The target is an NTPase from Oceanobacillus sojae.

Target sequence: MRNIFLITGEPRVGKSTLVKNLISRFNQEYFYGLITEEVTENSQRIGFTTVLLSRYAKQIASKHWAENKMGNYGVDIAAIDQMAQDLLHMESVFGKHILIIDEIGPMQVLSDEYRKILEALLKSSSALIIGTIYKGTDNKIIDAVKDKYSDCIHLLTCDNREQIEVFLTAEIEKYLKLNIA

Starting binder: MLLKIIDEMKKDKKPKSKNENVIPDEHIDKFAKLVIKKLAKTEKEKKALEEFFEEAKKEGYKSWMQLNYDLGYFIKKELGPKLFEAFKEFLRS

Folding the sequences together gives this model.
Amino acid sequence: MRNIFLITGEPRVGKSTLVKNLISRFNQEYFYGLITEEVTENSQRIGFTTVLLSRYAKQIASKHWAENKMGNYGVDIAAIDQMAQDLLHMESVFGKHILIIDEIGPMQVLSDEYRKILEALLKSSSALIIGTIYKGTDNKIIDAVKDKYSDCIHLLTCDNREQIEVFLTAEIEKYLKLNIA
Amino acid sequence: MLLKIIDEMKKDKKPKSKNENVIPDEHIDKFAKLVIKKLAKTEKEKKALEEFFEEAKKEGYKSWMQLNYDLGYFIKKELGPKLFEAFKEFLRS
Repeated sequence: MRNIFLITGEPRVGKSTLVKNLISRFNQEYFYGLITEEVTENSQRIGFTTVLLSRYAKQIASKHWAENKMGNYGVDIAAIDQMAQDLLHMESVFGKHILIIDEIGPMQVLSDEYRKILEALLKSSSALIIGTIYKGTDNKIIDAVKDKYSDCIHLLTCDNREQIEVFLTAEIEKYLKLNIA
Repeated sequence: MLLKIIDEMKKDKKPKSKNENVIPDEHIDKFAKLVIKKLAKTEKEKKALEEFFEEAKKEGYKSWMQLNYDLGYFIKKELGPKLFEAFKEFLRS
């Protein structure tokens, strides 16, 4: 009945890599949503870019920005607002495609628009949702999401990556079979 | 419907577009006829949709999701929320 899979894990355990590997096994046109990537200079992380799949990418955080600080990064909340609105548009048009939400994280939830749209998608979307979610316990908004969707959470570790990839691949295959008649 | 269209287009190995990486004009024309037949209730709506699809062929879309994302915004903004709801129902049927 529930088609929600939220992957959590320690920083840099490879949550986004797992998501990208899953997408690469299928026709990319079955997937829509958000993927967040690090921006690096000289092997140092200086910010984050979010990709709205098949449409555009926008940097959402930078060490060089002063506003809306989260740790050492300034966050462009307006960019997150716009990307959340476009994500909702995608879901309203595509519906039963596979919806990627990478990441439900501390920077993203600074946006009230993102929080409202995330809640609506998790509650009411008919899509197969595959997302990543911040593991830490220091954010009350994300903690509430983890509590409400606790049965949907899957911990990624160095030891179980292959099992989780196999499991999620099978769930995607099942979903596509049911929706490509 | 969209997932089904994507899968069927993957089986068609004879694209008739100007670029093998874009949706062939013939496939856009077939989809346009279905959309217009199902959704357009007035000549103004029909003409607007025809113009969108003619411009889409000129622009060259590499994916049905890109085309329908833009078509959705076009319908919502230019033709109104009632037709946008019908469009969503059409794609999900």

All structures and shifts in binding described here were predicted by computer, not measured.

## Variant 1

The starting binder, the first template, received M to N at position 65 and Y to F at position 69, both in helix 4. M65 had rested against target E29, F31, Y32, F94 and H97. Y69 had touched target R55, H89 and M90 and hydrogen-bonded to D86.

Predicted affinity increased, and this variant became the template. N65 formed hydrogen bonds to target H97 and the backbone of E29 and F31, so a small amide may suit that partly polar site. F69 kept its neighbours but, lacking a hydroxyl, lost the D86 bond. Neither change could be credited alone.

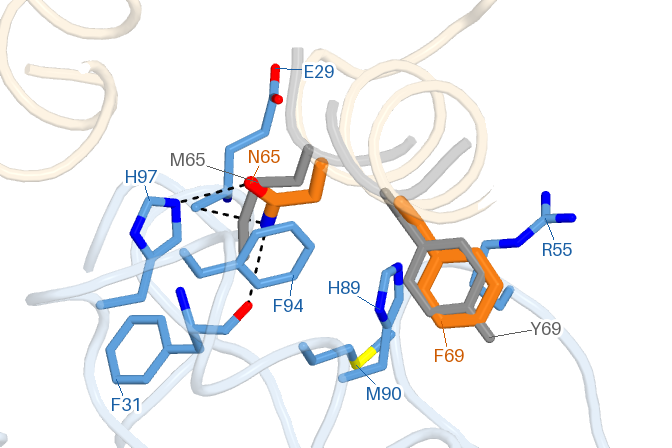
Binder changes M to N at 65 and Y to F at 69 (old side chains gray, new orange), with target residues including E29, R55, H89 and H97 in blue. Each close-up shows one of several predicted models, with close polar atoms joined by dashes; only those that persist from model to model count as bonds in the text.

## Variant 2

This variant combined E to K at position 55, F to Y at 69, Y to K at 73 and F to L at 87. Binder E55 had no lasting target contact. F69 had lain against target R55, D86, H89 and M90, Y73 had bonded to D86 and H89, and F87 had touched V93.

Predicted affinity was essentially unchanged, and the template stayed. K73 still touched target H89 but lost the hydrogen bond to D86, while Y69 made one, perhaps compensating. L87 only grazed target V93, and K55 still had no steady partner.

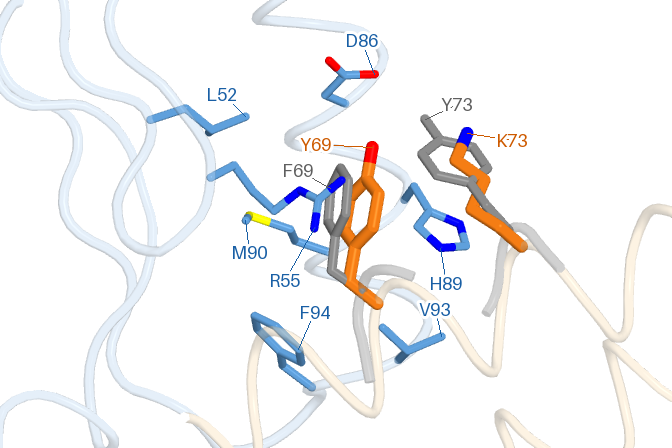
Binder changes F to Y at 69 and Y to K at 73, with target R55, D86, H89 and M90.

## Variant 3

The only change was Q to E at position 66, where the binder's glutamine had leaned on target R55 from helix 4.

There was no clear predicted gain or loss, and the change was dropped. E66 lay against target S54 instead. A negative charge near an arginine can look attractive, but no salt bridge appeared.

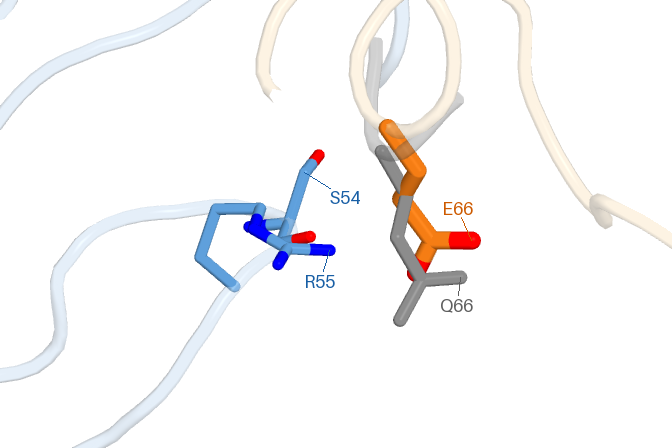
Q to E at binder position 66, beside target S54 and R55.

## Variant 4

Next came R to N at position 92, in helix 5. The arginine had formed a salt bridge with target E91, hydrogen-bonded to the backbone of E91 and S92, and touched G95.

Predicted affinity held about level, leaving the template in place. N92 traded those interactions for a hydrogen bond to the backbone of target G95. Exposed salt bridges often contribute little, which may be why the trade came out even.

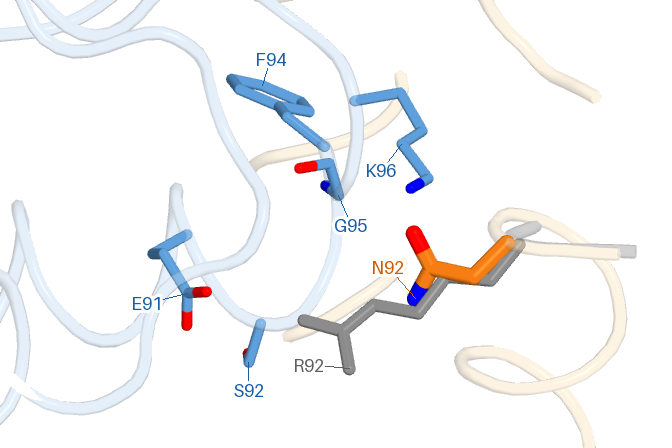
R to N at binder position 92, with target E91, S92 and G95.

## Variant 5

The changes were K to R at position 10, W to L at 64, F to Y at 87 and K to A at 88. On the target, N27 had been lightly touched by binder K10, E29 contacted by W64, V93 by F87 and S92 by K88.

The result was a predicted gain, and all four changes were carried forward. R10 settled more fully against target N27 and Y87 kept V93, while the smaller L64 and A88 only brushed their partners. Elsewhere, binder L3 reached target I180 and binder F84 reached target S92. The helices may have seated better, though no single change was isolated.

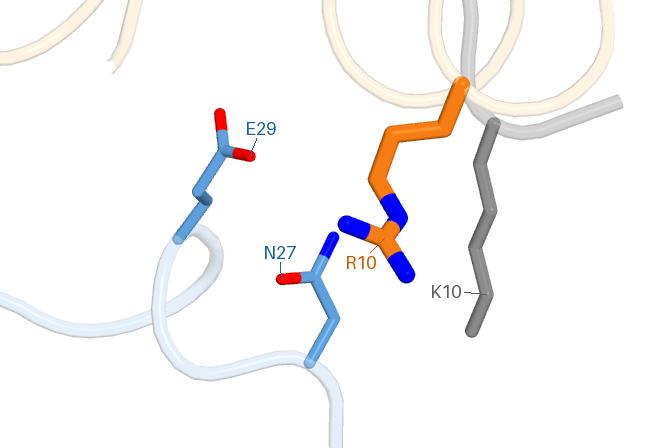
K to R at binder position 10, near target N27 and E29.

## Variant 6

This variant carried L to V at position 2, S to K at 63, L to T at 64 and D to E at 70. Binder L2 had sat against target F94 and H97, S63 and more faintly L64 had touched E29, and D70 had formed a salt bridge with R55.

Predicted affinity decreased sharply, and the changes were discarded. The binder could not be placed reliably, so there were no new contacts to interpret. Valine and threonine favor helices less than leucine does, one of several possible causes.

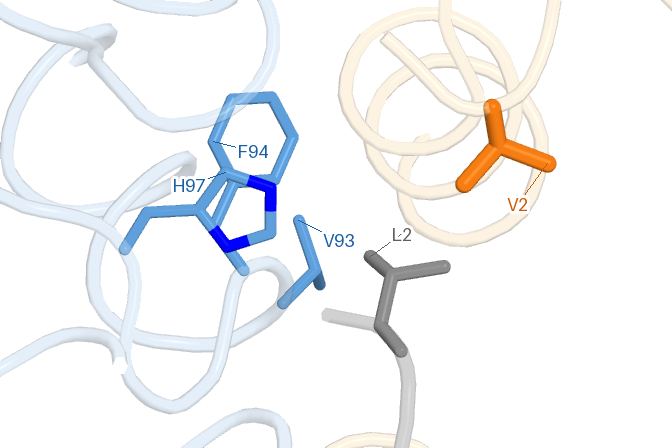
L to V at binder position 2, overlaid on the template's pose, with target V93, F94 and H97.

## Variant 7

Helix 1 received L to S at position 3 and I to N at 6, and helix 4 received N to Y at 68 and D to W at 70. L3 had contacted target Y30, K96, H97 and I180, and I6 had met target E29. N68 had skimmed target H89, V93 and F94, while D70 paired with target R55.

A large predicted loss followed, so the template was kept. No dependable binding arrangement emerged. Making hydrophobic contact residues polar could have been costly, as could replacing a salt-bridging residue with a bulky ring.

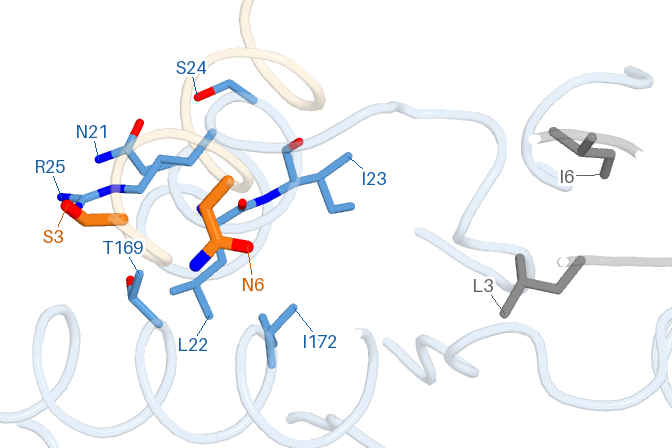
Binder changes L to S at 3 and I to N at 6, overlaid on the template's pose, with target N21 through R25, T169 and I172.

## Variant 8

Two neighbours changed together: F to E at position 69 and D to S at 70. The binder's F69 had nestled among target R55, D86, H89 and M90, and D70 had balanced the charge of R55.

Predicted affinity decreased greatly, and the variant was set aside. Its position on the target was uncertain. Plausibly, glutamate brought a negative charge too near target D86 while removing the ring, and serine could not replace the salt bridge.

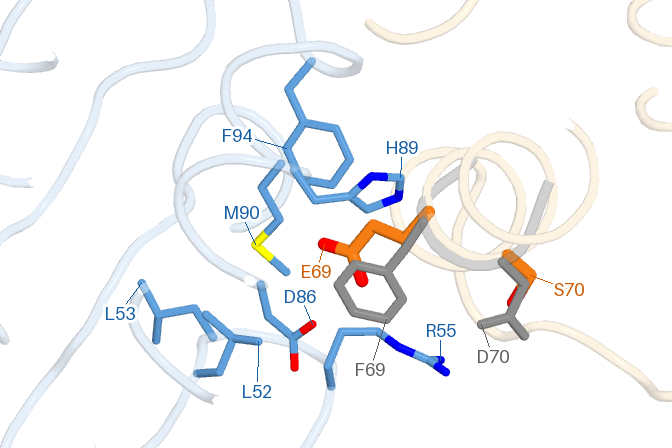
Binder changes F to E at 69 and D to S at 70, overlaid on the template's pose, with target R55, D86, H89 and M90.

## Variant 9

R to N at position 92 was tried again, now on the template from variant 5. Here the arginine had hydrogen-bonded to the backbone of target S92 and rested on G95.

This time predicted affinity increased, making this variant the template. N92 bonded to the backbone of both target S92 and G95, and binder R10 gained a hydrogen bond to target Y30. Unlike in variant 4, arginine had no E91 salt bridge to surrender, which may explain the difference. The value of a change can depend on the surrounding sequence.

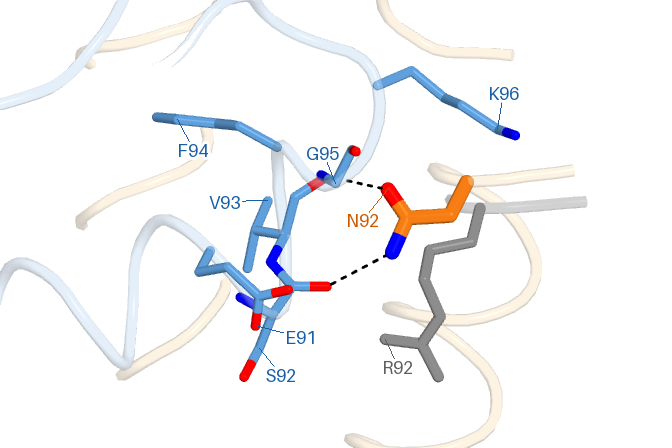
R to N at binder position 92, with target S92, G95 and K96.

## Variant 10

This variant paired I to L at position 6 with Y to F at 87. The old residues had touched target E29 and V93, respectively.

The pair produced a predicted loss and was not kept. Both new residues retained those partners, but binder L3 and K4 lost contact with target I180. Leucine's different branching may have nudged helix 1, although the missing hydroxyl at 87 could also have mattered.

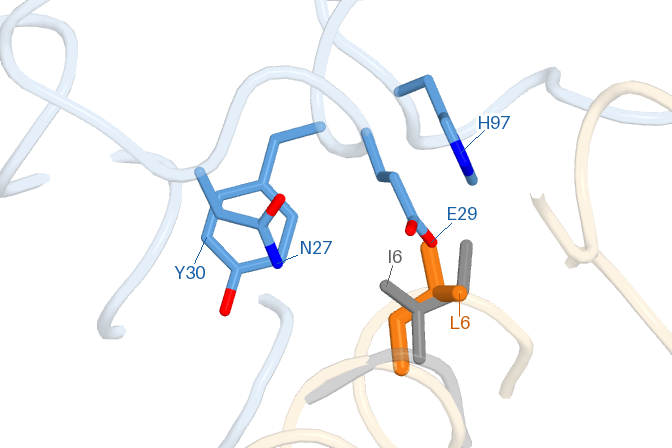
I to L at binder position 6, with target N27, E29, Y30 and H97.

## Variant 11

The single change was F to I at position 84, in helix 5, where the ring had spanned target H89, S92 and V93.

The predicted loss was large, and phenylalanine stayed. I84 made only glancing contact with target V93. Other contacts rearranged, with binder R10 losing its bond to target Y30 and binder N92 its bond to target S92. Hydrophobicity alone was apparently insufficient here, and the ring's reach and flat face probably mattered.

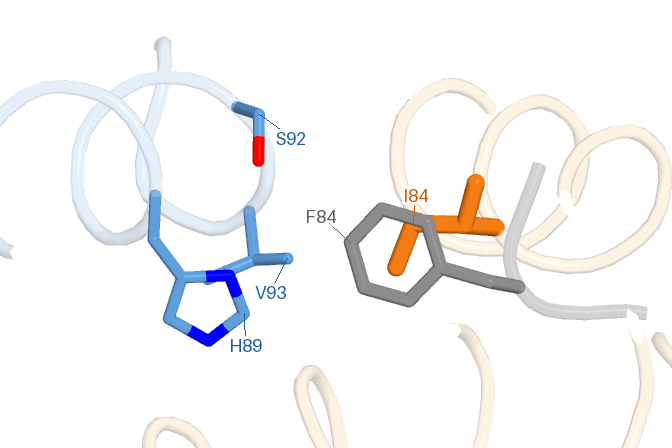
F to I at binder position 84, facing target H89, S92 and V93.

## Variant 12

D to E at position 7 accompanied F to H at 84. Binder D7 had hydrogen-bonded to target Y30 and touched I180, while F84 had covered target H89, S92 and V93.

Predicted affinity decreased, and the template stood. E7 preserved the aspartate's contacts, whereas H84 met its partners only lightly. Together with variant 11, this suggested a need for a large nonpolar ring at 84, though a cost from E7 could not be excluded.

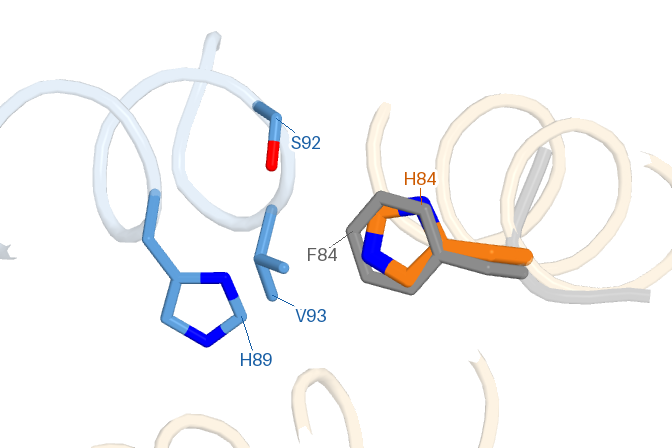
F to H at binder position 84, facing target H89, S92 and V93.

## Variant 13

Helix 4 received Q to V at position 66 and F to P at 69. Q66 had touched target R55, and F69 had fitted among target L52, R55, D86, H89 and M90.

A steep decrease in predicted affinity ruled this variant out, and no trustworthy complex was obtained. Proline lacks the backbone hydrogen that a helix uses for bonding, so it may have distorted helix 4 besides removing the ring.

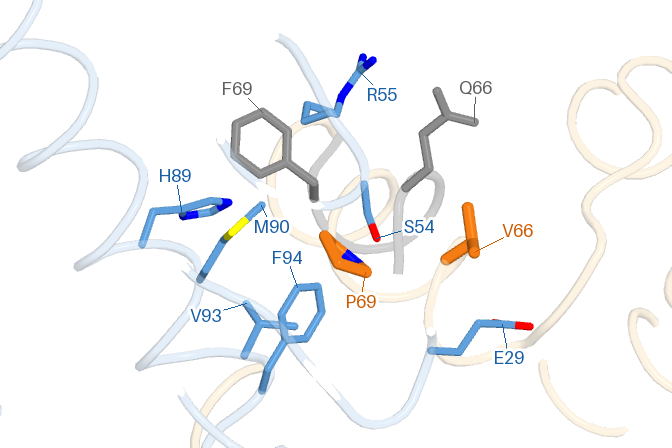
Binder changes Q to V at 66 and F to P at 69, overlaid on the template's pose, with target S54, R55, H89 and M90.

## Variant 14

Two tyrosines were replaced: Y to S at position 73 and Y to E at 87. The first had hydrogen-bonded to target D86 and lain against H89, and the second had contacted target V93.

The variant showed a large predicted loss and was dropped. Its placement was too uncertain to reveal contacts. Serine was probably too short to reach target D86, and glutamate would be a poor match for the nonpolar V93.

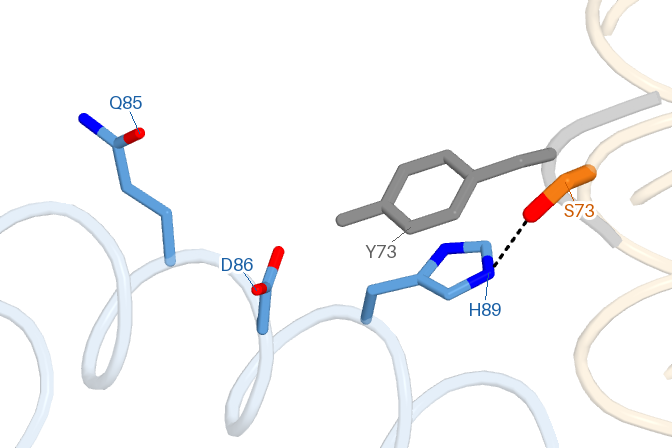
Y to S at binder position 73, with target Q85, D86 and H89.

## Variant 15

I to R at position 6 was combined with A to L at 88. Binder I6 had rested on target E29, while A88 had scarcely reached target S92.

Predicted affinity decreased substantially, and neither change was kept. L88 made fuller contact with target S92, but the binder shifted and R6 only grazed E29. Binder L2 lost target H97, and L3 lost target Y30 and K96. As in variant 10, replacing I6 coincided with a looser helix 1, suggesting that isoleucine helped seat it.

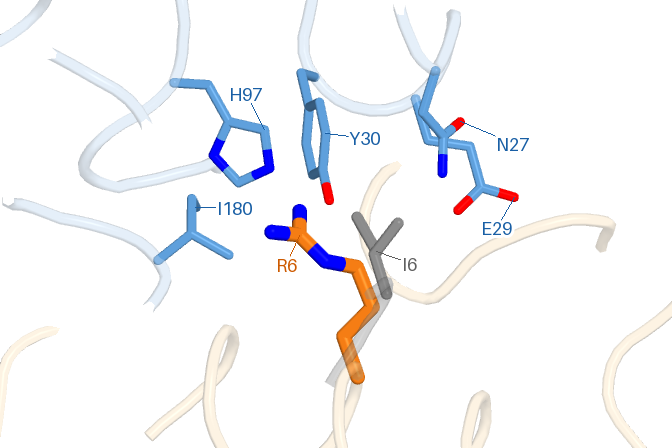
I to R at binder position 6, with target E29, Y30, H97 and I180.

## Variant 16

Y to F at position 73 was made alone. The tyrosine had hydrogen-bonded to target D86 and leaned on H89.

Removing that hydroxyl caused a large predicted loss, and the template was retained. No reliable pose remained, but the D86 bond was the likely missing piece. Variant 2 had tolerated lysine at 73 while Y69 supplied such a bond, whereas here both positions held phenylalanine.

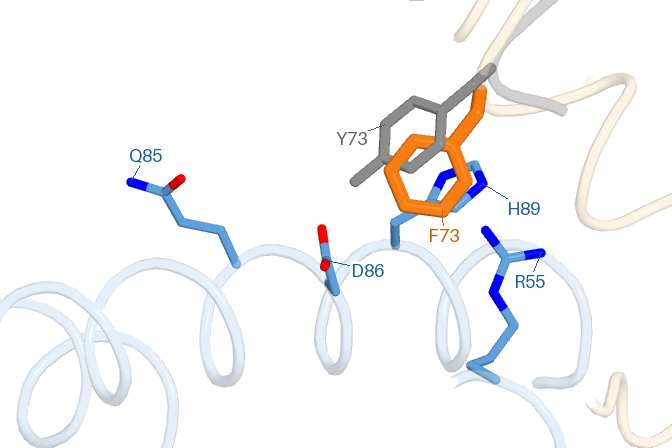
Y to F at binder position 73, with target R55, Q85, D86 and H89.

## What the predictions favored

Variant 9 was the best design overall, with a confidently modelled interface and a large predicted gain over the start. It combined the changes from variants 1, 5 and 9, giving R10, L64, N65, F69, Y87, A88 and N92.

Final binder: MLLKIIDEMRKDKKPKSKNENVIPDEHIDKFAKLVIKKLAKTEKEKKALEEFFEEAKKEGYKSLNQLNFDLGYFIKKELGPKLFEAYAEFLNS

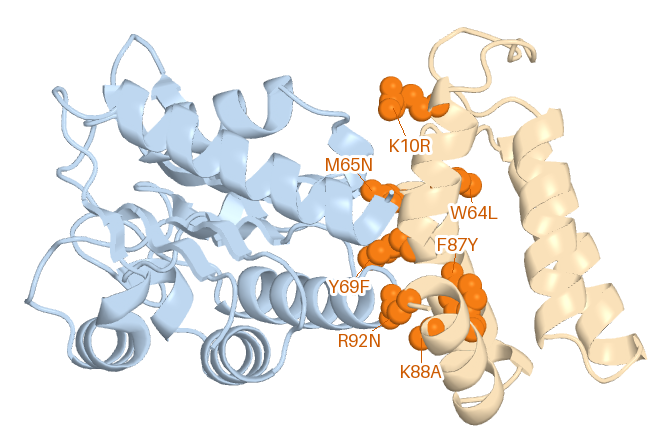
The whole final complex, with the target pale blue, the binder pale orange and side chains that differ from the start as orange spheres.

In binder helix 4, the predictions favored an aromatic ring at 69 against target R55, H89 and M90, and a tyrosine able to bond to target D86, supplied here by Y73. The best design also had a small amide at 65 for target H97 and the E29 backbone, and aspartate at 70 opposite target R55, though neither was tested alone.

In helix 5, they favored phenylalanine at 84 across target H89, S92 and V93, along with an aromatic residue at 87 and, in the final context, asparagine at 92 for the target's backbone. Helix 1 fared best with hydrophobic L2, L3 and I6, while D7 and R10 bonded to target Y30.

The clearest things to avoid, by these predictions, were replacing the phenyl ring at binder position 84 and leaving target D86 without a tyrosine partner. Less certainly, since those changes came in groups, they also argued against polar residues at binder positions 3 and 6, glutamate or proline at 69, and replacing D70.